# Nanobody recognition of a GIY-YIG domain

The site on this GIY-YIG domain-containing protein posed a problem of mixed chemistry. Tyrosines and leucines lay among charged side chains and exposed backbone, so a binder had to cover nonpolar surface without stranding polar groups that would otherwise bond to water. Nothing was assayed: all structures and effects on binding were computed.

Target sequence: MYYLYVLKCADGTLYTGITMDLKKRVMEHNTSNVLGARYTRSRRPVYLVYSKEAGDESAAKSEEYRFKQLSRAAKLALLKLKK

Starting nanobody: QVQLQESGGGLVQPGGSLRLSCAASGSIGDIINMGWYRQTPGNQRELVATINSFGIADYADSLKGRFTISRENAENTVYLQMNSLKPEDTAIYYCKYLTQDEEAVVDIYWGQGTQVTVSS

Predicted starting complex, target first:
């Protein structure tokens, strides 16, 4: 099972990804300089603000692509997050 | 440290209704999602419904319209209203909480499960 997930970074920006293991992936973003992501490394701490079961890897990649095409305003509105 | 208590399962005739509840107690962090899953023998647990901290619900397509998930934020409680029950809904139903603490550590908690049996 893959999850689509969204992190809120320390600078208020959002990061979108997919993973099979939400707990492990969030820990990697916050603590690992090898397994984390370059974007989130400089914007720690990051907090999980949204997740959704997305099915297999192909389905999750499609959901991720569609979500990443949204403007920041559209992402905030969809997630009901305060600016 | 977190304990989940499920209730509301049982035996019901086809077309009947049940309401499941799951309450969390203990030192719980921020709840990101709450949800219900079900499992039949020899099969993987399958998603029934989830609800996030903002009240956004997501349902398995085959169950849409018959089941309603809701939450009571003040008591960290999630409910599943199951209507128009069918024999194929017979399963063990598990609640699941996805949480995050002040240090951004994510945790997953599962209930022990409650049996729902729909027999004609």
């Amino acid at each position: 099972m893959y999850y689509l997930y969204v992190l809120k970074c320390a600078d208020g920006t959002l990061y979108t990804g997919i993973t099979m293991d939400l707990k492990k992936r969030v820990m990697e973003h916050n603590t690992s300089n090898v397994l984390g992501a370059r974007y989130t490394r400089s914007r720690r701490p990051v907090y999980l603000v949204y997740s959704k079961e997305a099915g297999d890897e192909s389905a999750a990649k499609s959901e991720e692509y569609r979500f990443k095409q949204l403007s920041r305003a559209a992402k905030l509105a969809l997630l009901k997050l305060k600016k | 440290q977190v304990q989940l208590q499920e209730s509301g399962g049982g035996l019901v005739q086809p077309g009947g209704s049940l309401r499941l509840s799951c309450a969390a107690s203990g030192s719980i962090g921020d709840i990101i999602n709450m949800g219900w899953y079900r499992q039949t023998p020899g099969n993987q647990r399958e998603l029934v419904a989830t609800i996030n901290s903002f009240g956004i619900a997501d349902y398995a397509d085959s169950l849409k319209g018959r089941f309603t998930i809701s939450r009571e934020n003040a008591e960290n409680t999630v409910y599943l209203q199951m209507n128009s029950l069918k024999p194929e809904d017979t399963a063990i139903y598990y609640c699941k909480y996805l949480t995050q603490d002040e240090e951004a550590v994510v945790d997953i908690y599962w209930g022990q499960g409650t049996q729902v049996t729909v027999s004609s």

Residues are numbered sequentially along each chain, without an antibody numbering scheme. In the starting model, the nanobody's CDR3 loop lay across target Leu22, Lys23 and Val26, which are helical, and the strand residues Tyr47 and Leu48. CDR1 met target Leu48 and Ser51, the framework met Glu53, and CDR2 reached Lys80 and Leu81. A script chose the mutations, all in the nanobody, and each variant was compared with its parent sequence, the best design at that point.

## The loops across the strands and helices

The variant combining phenylalanine 54 to isoleucine with leucine 98 to serine was predicted to bind far less well than the parent sequence. Phe54 in CDR2 had rested against target Lys80 and Leu81, and Leu98 in CDR3 against target Leu22. The variant could not be placed reliably. Both mutations reduced nonpolar surface, but their effects could not be separated.

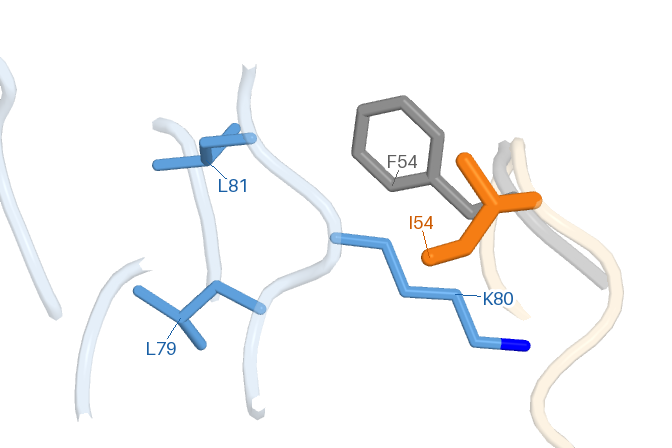
Phenylalanine 54 to isoleucine, overlaid on the parent pose, with the old side chain gray, the new one orange and target Leu79, Lys80 and Leu81 blue. Only one of the repeated predictions is pictured each time, with dashes for its possible hydrogen bonds; the description keeps to bonds found in a majority of the models.

With glutamine 100 to methionine, the modelled complex seemed much more loosely bound. Gln100 in CDR3 had lain against target Tyr47 and Leu48 and hydrogen-bonded to the Leu48 backbone. Methionine is similar in length but lacks the amide, which probably explained why no dependable binding mode emerged.

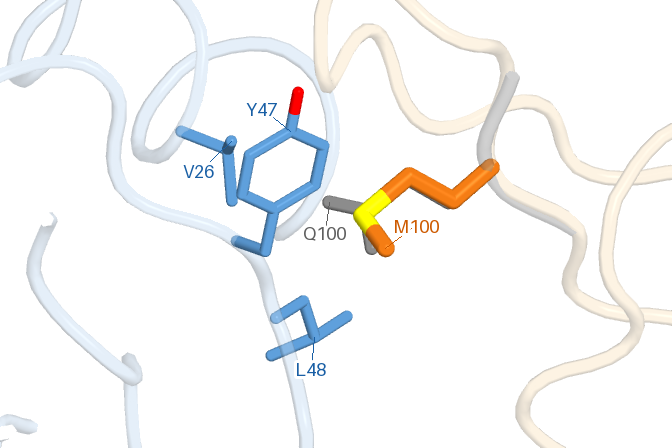
Glutamine 100 to methionine, overlaid on the parent pose beside target Val26, Tyr47 and Leu48.

Asparagine 33 to threonine with isoleucine 56 to tryptophan conferred no appreciable change in predicted binding, and the parent was retained. In CDR1, Thr33 gave up asparagine's hydrogen bonds to target Ser51. In CDR2, Trp56 covered target Leu78 and Lys80, where isoleucine had only grazed Leu78. The added packing may have offset the polar loss, or neither may have mattered much.

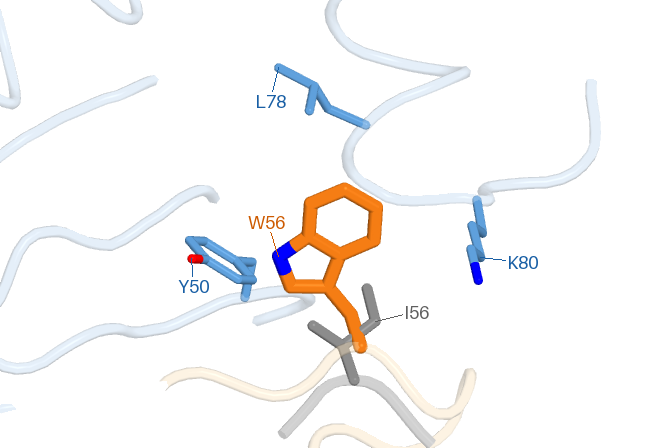
Isoleucine 56 to tryptophan near target Tyr50, Leu78 and Lys80.

The valine 106 to glutamine variant was expected to lose much of its affinity. Val106 in CDR3 had nestled among target Lys23, Val26 and Leu48, and no convincing complex was found without it. A longer, polar side chain presumably suited this compact, largely nonpolar patch poorly.

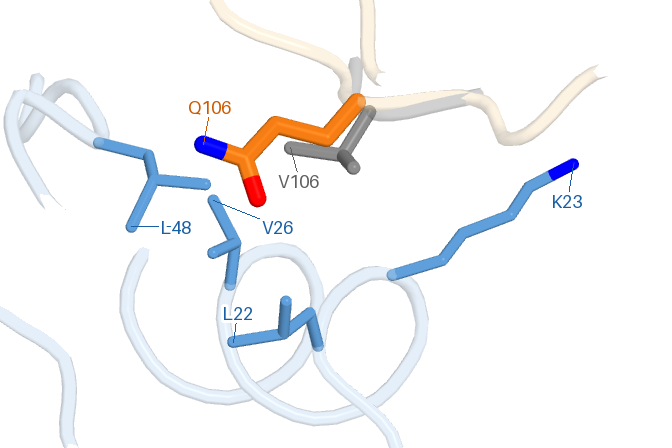
Valine 106 to glutamine, overlaid on the parent pose among target Leu22, Lys23, Val26 and Leu48.

## CDR2 and the surrounding contacts

The variant carrying phenylalanine 54 to asparagine and isoleucine 56 to methionine was superior in predicted binding and became the parent sequence. Asn54 only skimmed the target around Leu79 and Lys80, while flexible Met56 settled against Tyr50 and Leu78. Nanobody Asn52 now met target Tyr50 and bonded to the Ser51 backbone, as Asn33 lost its bonds to Ser51, and nanobody Asp58 formed a salt bridge with target Lys52. The gain may thus have reflected a reseating of CDR2 as a whole.

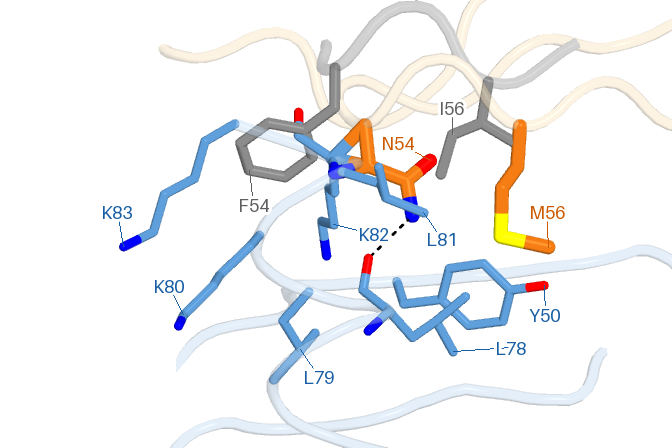
Phenylalanine 54 to asparagine and isoleucine 56 to methionine beside target Tyr50, Leu78, Leu79 and Lys80.

With aspartate 58 to glutamate and isoleucine 108 to glutamate, the complex seemed far more loosely bound in the prediction, and its arrangement was uncertain. Asp58 had paired with target Lys52, and glutamate preserved that charge. Ile108 in CDR3 had no persistent target contact, so the contacts did not explain the loss, although a new charge there might have disturbed the loop.

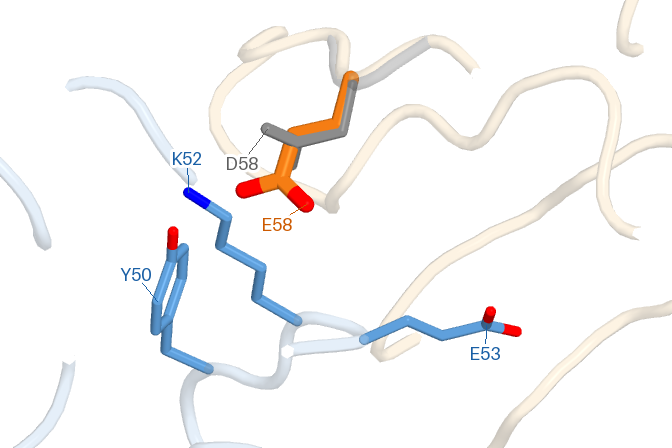
Aspartate 58 to glutamate, overlaid on the parent pose near target Tyr50, Lys52 and Glu53.

Judged against the parent, asparagine 52 to histidine with alanine 104 to proline greatly diminished predicted binding. His52 stayed against target Tyr50 but lacked the bond to the Ser51 backbone, and the bridge from Asp58 to target Lys52 disappeared. Pro104 in CDR3 met target Tyr47, as alanine had. In this model, polar contacts were surrendered with no evident compensation.

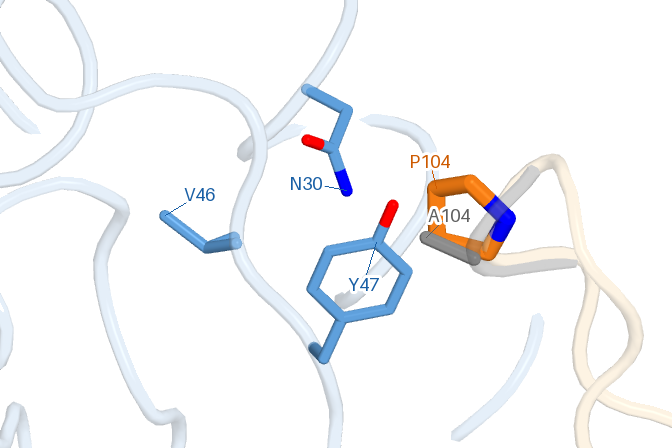
Alanine 104 to proline beside target Asn30, Val46 and Tyr47.

The variant with isoleucine 32 to leucine and asparagine 54 to threonine was predicted to lose considerable affinity. Leu32 in CDR1 kept the contact with target Leu48, and Thr54 leaned on target Lys80. The nanobody shifted, however, and Asn52 and Asp58 lost their interactions with target Tyr50, Ser51 and Lys52. Either altered branching pattern could have caused that displacement.

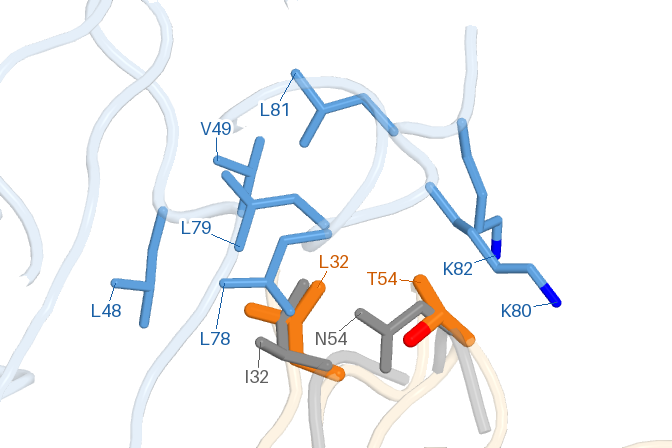
Asparagine 54 to threonine and isoleucine 32 to leucine, with target Leu48, Leu79 and Lys80.

## Backbone bonds and charged side chains

The glutamate 102 to lysine variant was set against the parent, and its computed binding was superior, making it the new parent sequence. This CDR3 residue bonded to target Tyr47 through its own backbone both before and after. Direct contacts therefore did not explain the gain, which may have come from longer-range electrostatics or loop conformation.

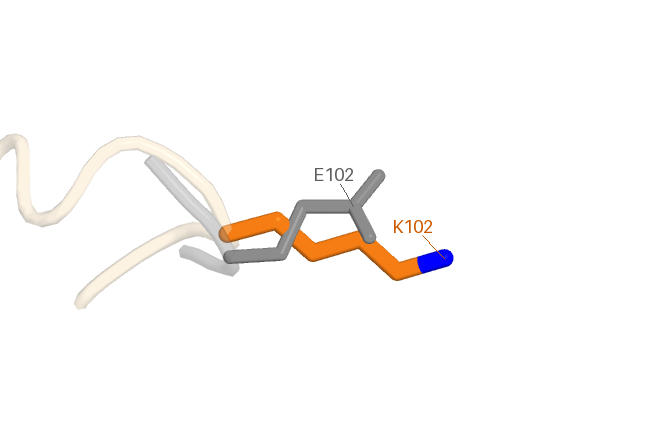
Glutamate 102 to lysine, with no target residue near enough to be drawn.

With asparagine 52 to tyrosine and glutamine 100 to methionine, the predicted complex seemed much looser and had no well-defined geometry. The mutations removed the amides that had bonded to the target backbone at Ser51 and Leu48, respectively. Met100 alone had already been damaging, so little could be concluded about Tyr52.

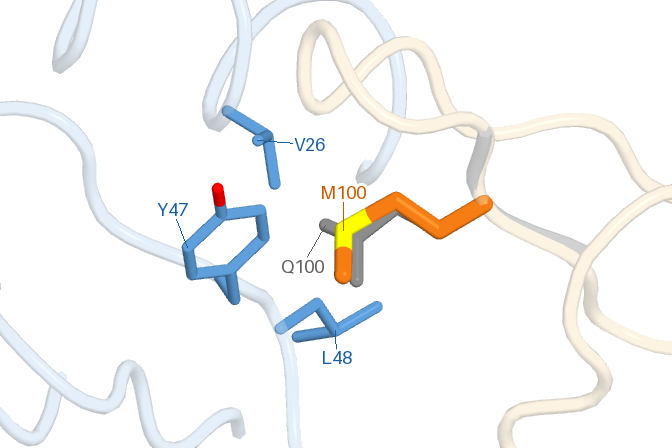
Glutamine 100 to methionine near target Val26, Tyr47 and Leu48.

Aspartate 58 to serine with aspartate 107 to serine left predicted binding essentially unchanged, and neither was carried forward. Ser58 scarcely reached target Lys52, and Ser107 in CDR3 no longer engaged target Lys23. The lost salt bridges apparently contributed little, as is common where water competes for surface charges.

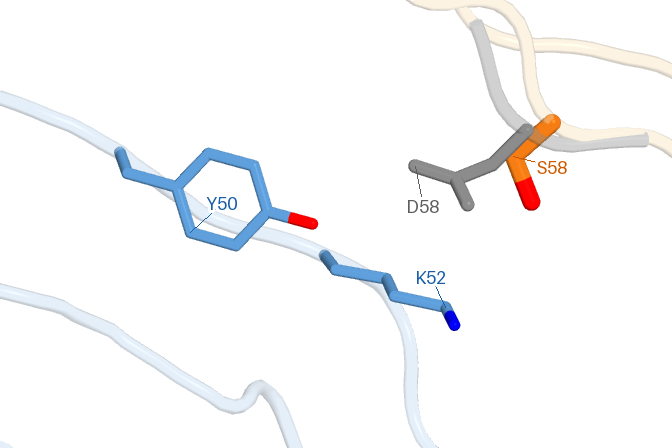
Aspartate 58 to serine beside target Tyr50 and Lys52.

The variant pairing asparagine 33 to glutamate with glutamine 100 to glycine was expected to lose affinity sharply, and it yielded no trustworthy complex. Asn33 had only brushed target Ser51, whereas Gln100 had supplied packing at target Tyr47 and Leu48 and a backbone bond. Removing that side chain was the likelier cause, though the charge at 33 may have contributed.

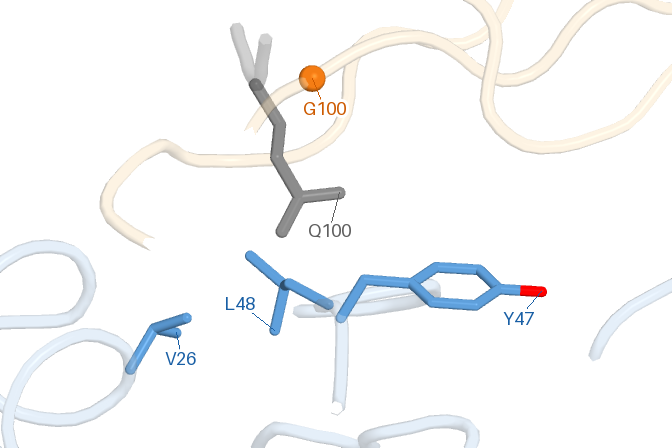
Glutamine 100 to glycine beside target Val26, Tyr47 and Leu48.

The variant with asparagine 52 to aspartate and aspartate 107 to glutamate was inferior in predicted binding. Glu107 kept the bridge to target Lys23 and added packing, but Asp52 disengaged from target Tyr50 and Ser51, and Met56 left target Leu78. The damage seemed to lie in CDR2, where a carboxylate could neither donate a hydrogen bond nor sit easily against an aromatic ring.

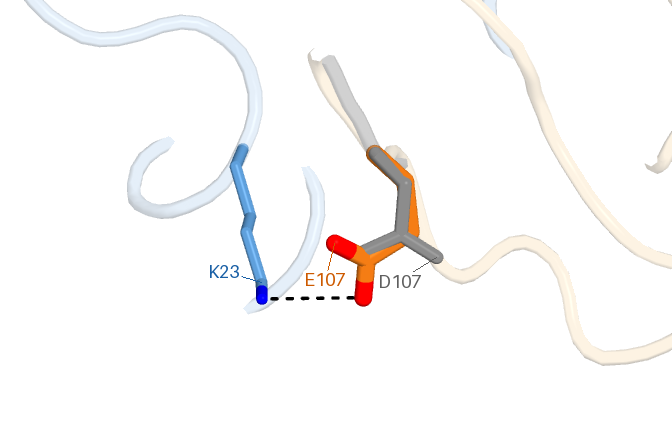
Aspartate 107 to glutamate beside target Lys23.

With alanine 104 to arginine and aspartate 107 to tyrosine, the modelled complex seemed far less tightly bound. Arg104 added contact with target Pro45 and a hydrogen bond to Tyr47, but nanobody Lys102 lost its backbone bond to that tyrosine. Tyr107 abandoned target Lys23. Because that salt bridge had seemed dispensable, distortion of CDR3 by either bulky residue was more plausible.

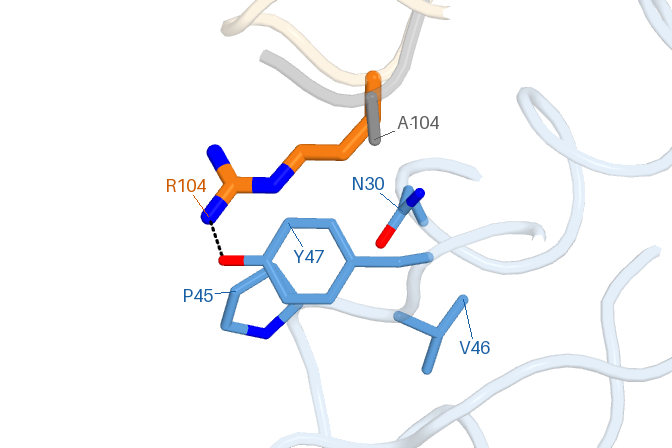
Alanine 104 to arginine among target Asn30, Pro45, Val46 and Tyr47.

## The target strand from Tyr47 to Lys52 and its neighbours

Asparagine 33 to valine with serine 53 to glycine conferred no real change in computed binding, so the parent stood. Val33 touched target Ser51 as lightly as asparagine had, and CDR2 position 53 made no lasting contact in either form. There was evidently little interaction to lose.

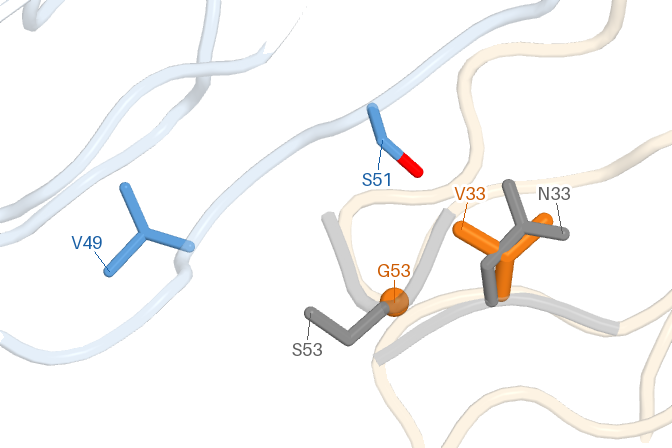
Asparagine 33 to valine and serine 53 to glycine near target Val49 and Ser51.

The variant with asparagine 52 to histidine and alanine 104 to proline, now on the Lys102 background, was predicted to gain affinity and became the parent sequence. His52 again met target Tyr50 without the backbone bond, while Pro104 reached target Asn30 as well as Tyr47. Proline may have stiffened CDR3 in a favorable shape. The same pair had fared far worse alongside Glu102, so the benefit either depended on position 102 or reflected variability in the prediction.

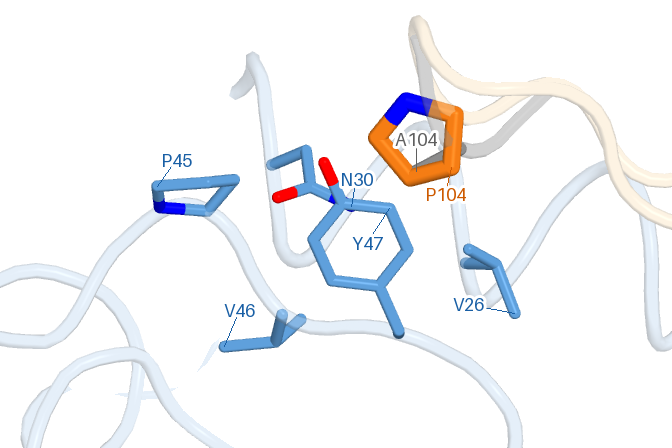
Alanine 104 to proline among target Val26, Asn30, Val46 and Tyr47.

The variant combining asparagine 33 to leucine with valine 105 to methionine was markedly inferior in predicted binding and could not be positioned with confidence. In this parent, Asn33 again bonded to target Ser51, while Val105 in CDR3 grazed target Lys23. Since threonine and valine had been tolerated at 33, crowding by either new residue seemed as plausible as the missing bond.

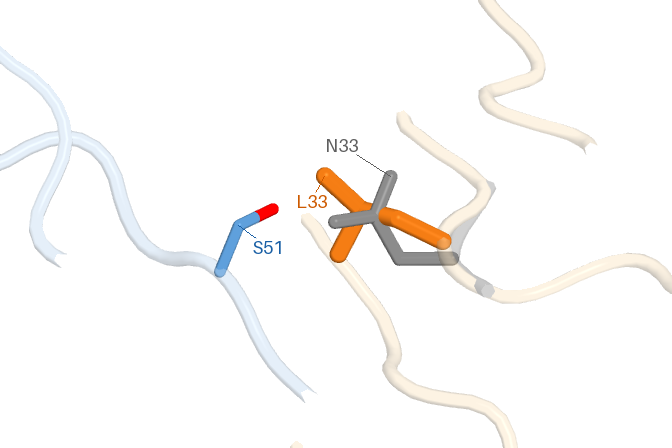
Asparagine 33 to leucine, overlaid on the parent pose beside target Ser51.

With methionine 56 to leucine and aspartate 58 to glutamate, the modelled complex seemed just as tightly bound, and the parent was kept. Leu56 drew back from target Tyr50 and Leu78, while Glu58 turned faint contacts into a hydrogen bond with Tyr50 and a salt bridge with target Lys52. These changes may have cancelled. The tolerance of Glu58 also cast suspicion on Glu108 in the earlier pairing.

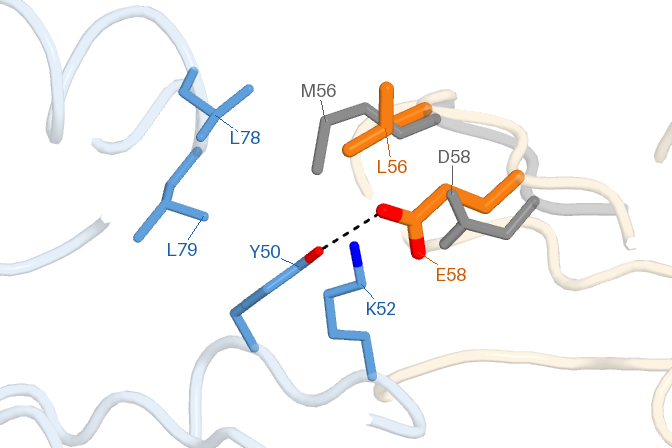
Methionine 56 to leucine and aspartate 58 to glutamate beside target Tyr50, Lys52 and Leu78.

Judged against the parent, valine 105 to glutamine with valine 106 to tryptophan severely diminished predicted binding, leaving no credible complex. Val105 had been marginal, whereas Val106 had fitted between target Lys23, Val26 and Leu48. An indole was probably too large for that space, although Gln105 was not tested separately.

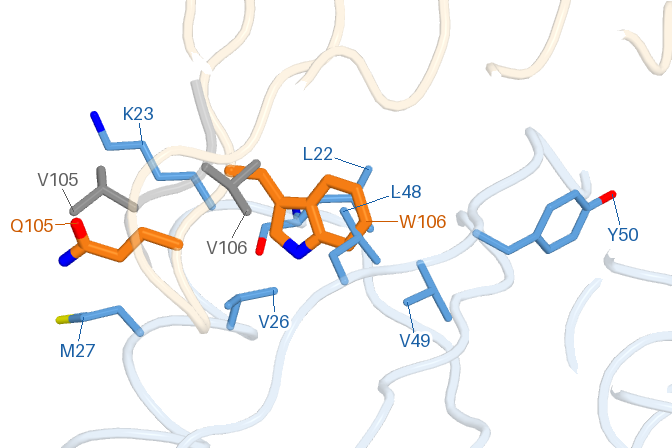
Valine 106 to tryptophan and valine 105 to glutamine, overlaid on the parent pose near target Lys23, Val26 and Leu48.

## Requirements of the site

The best design carried His52, Asn54, Met56, Lys102 and Pro104, and was predicted to bind far better than the starting nanobody. In its confidently modelled interface, Asn54 also hydrogen-bonded to target Leu79 and Lys80.

Final nanobody: QVQLQESGGGLVQPGGSLRLSCAASGSIGDIINMGWYRQTPGNQRELVATIHSNGMADYADSLKGRFTISRENAENTVYLQMNSLKPEDTAIYYCKYLTQDKEPVVDIYWGQGTQVTVSS

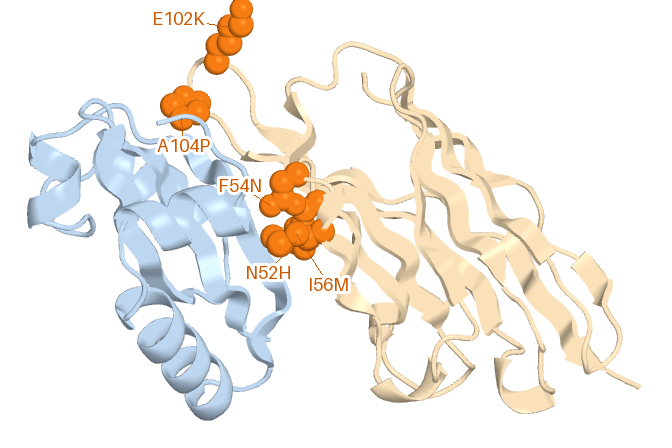
The final complex, with the target pale blue, the nanobody pale orange and the side chains that differ from the start as orange spheres.

The predictions most clearly favored two CDR3 residues: Gln100, whose amide bonded to the target Leu48 backbone, and small, nonpolar Val106 against target Lys23, Val26 and Leu48. They also favored lysine over glutamate at 102 and, less certainly, proline at 104 together with histidine at 52. In CDR2, the preferred combination placed an uncharged residue against target Tyr50, asparagine at 54 and methionine at 56, spanning target Tyr50 and Leu78. Nanobody Ile32, Tyr37, Leu47 and Leu98 remained in the interface but were never varied alone.

Salt bridges to target Lys23 and Lys52 appeared optional. The changes to avoid, on these predictions, were removal of the amide at 100 and a polar or bulky residue at 106. Evidence from paired mutations also argued against a negative charge at 52 and against enlarging positions 104 and 107 together.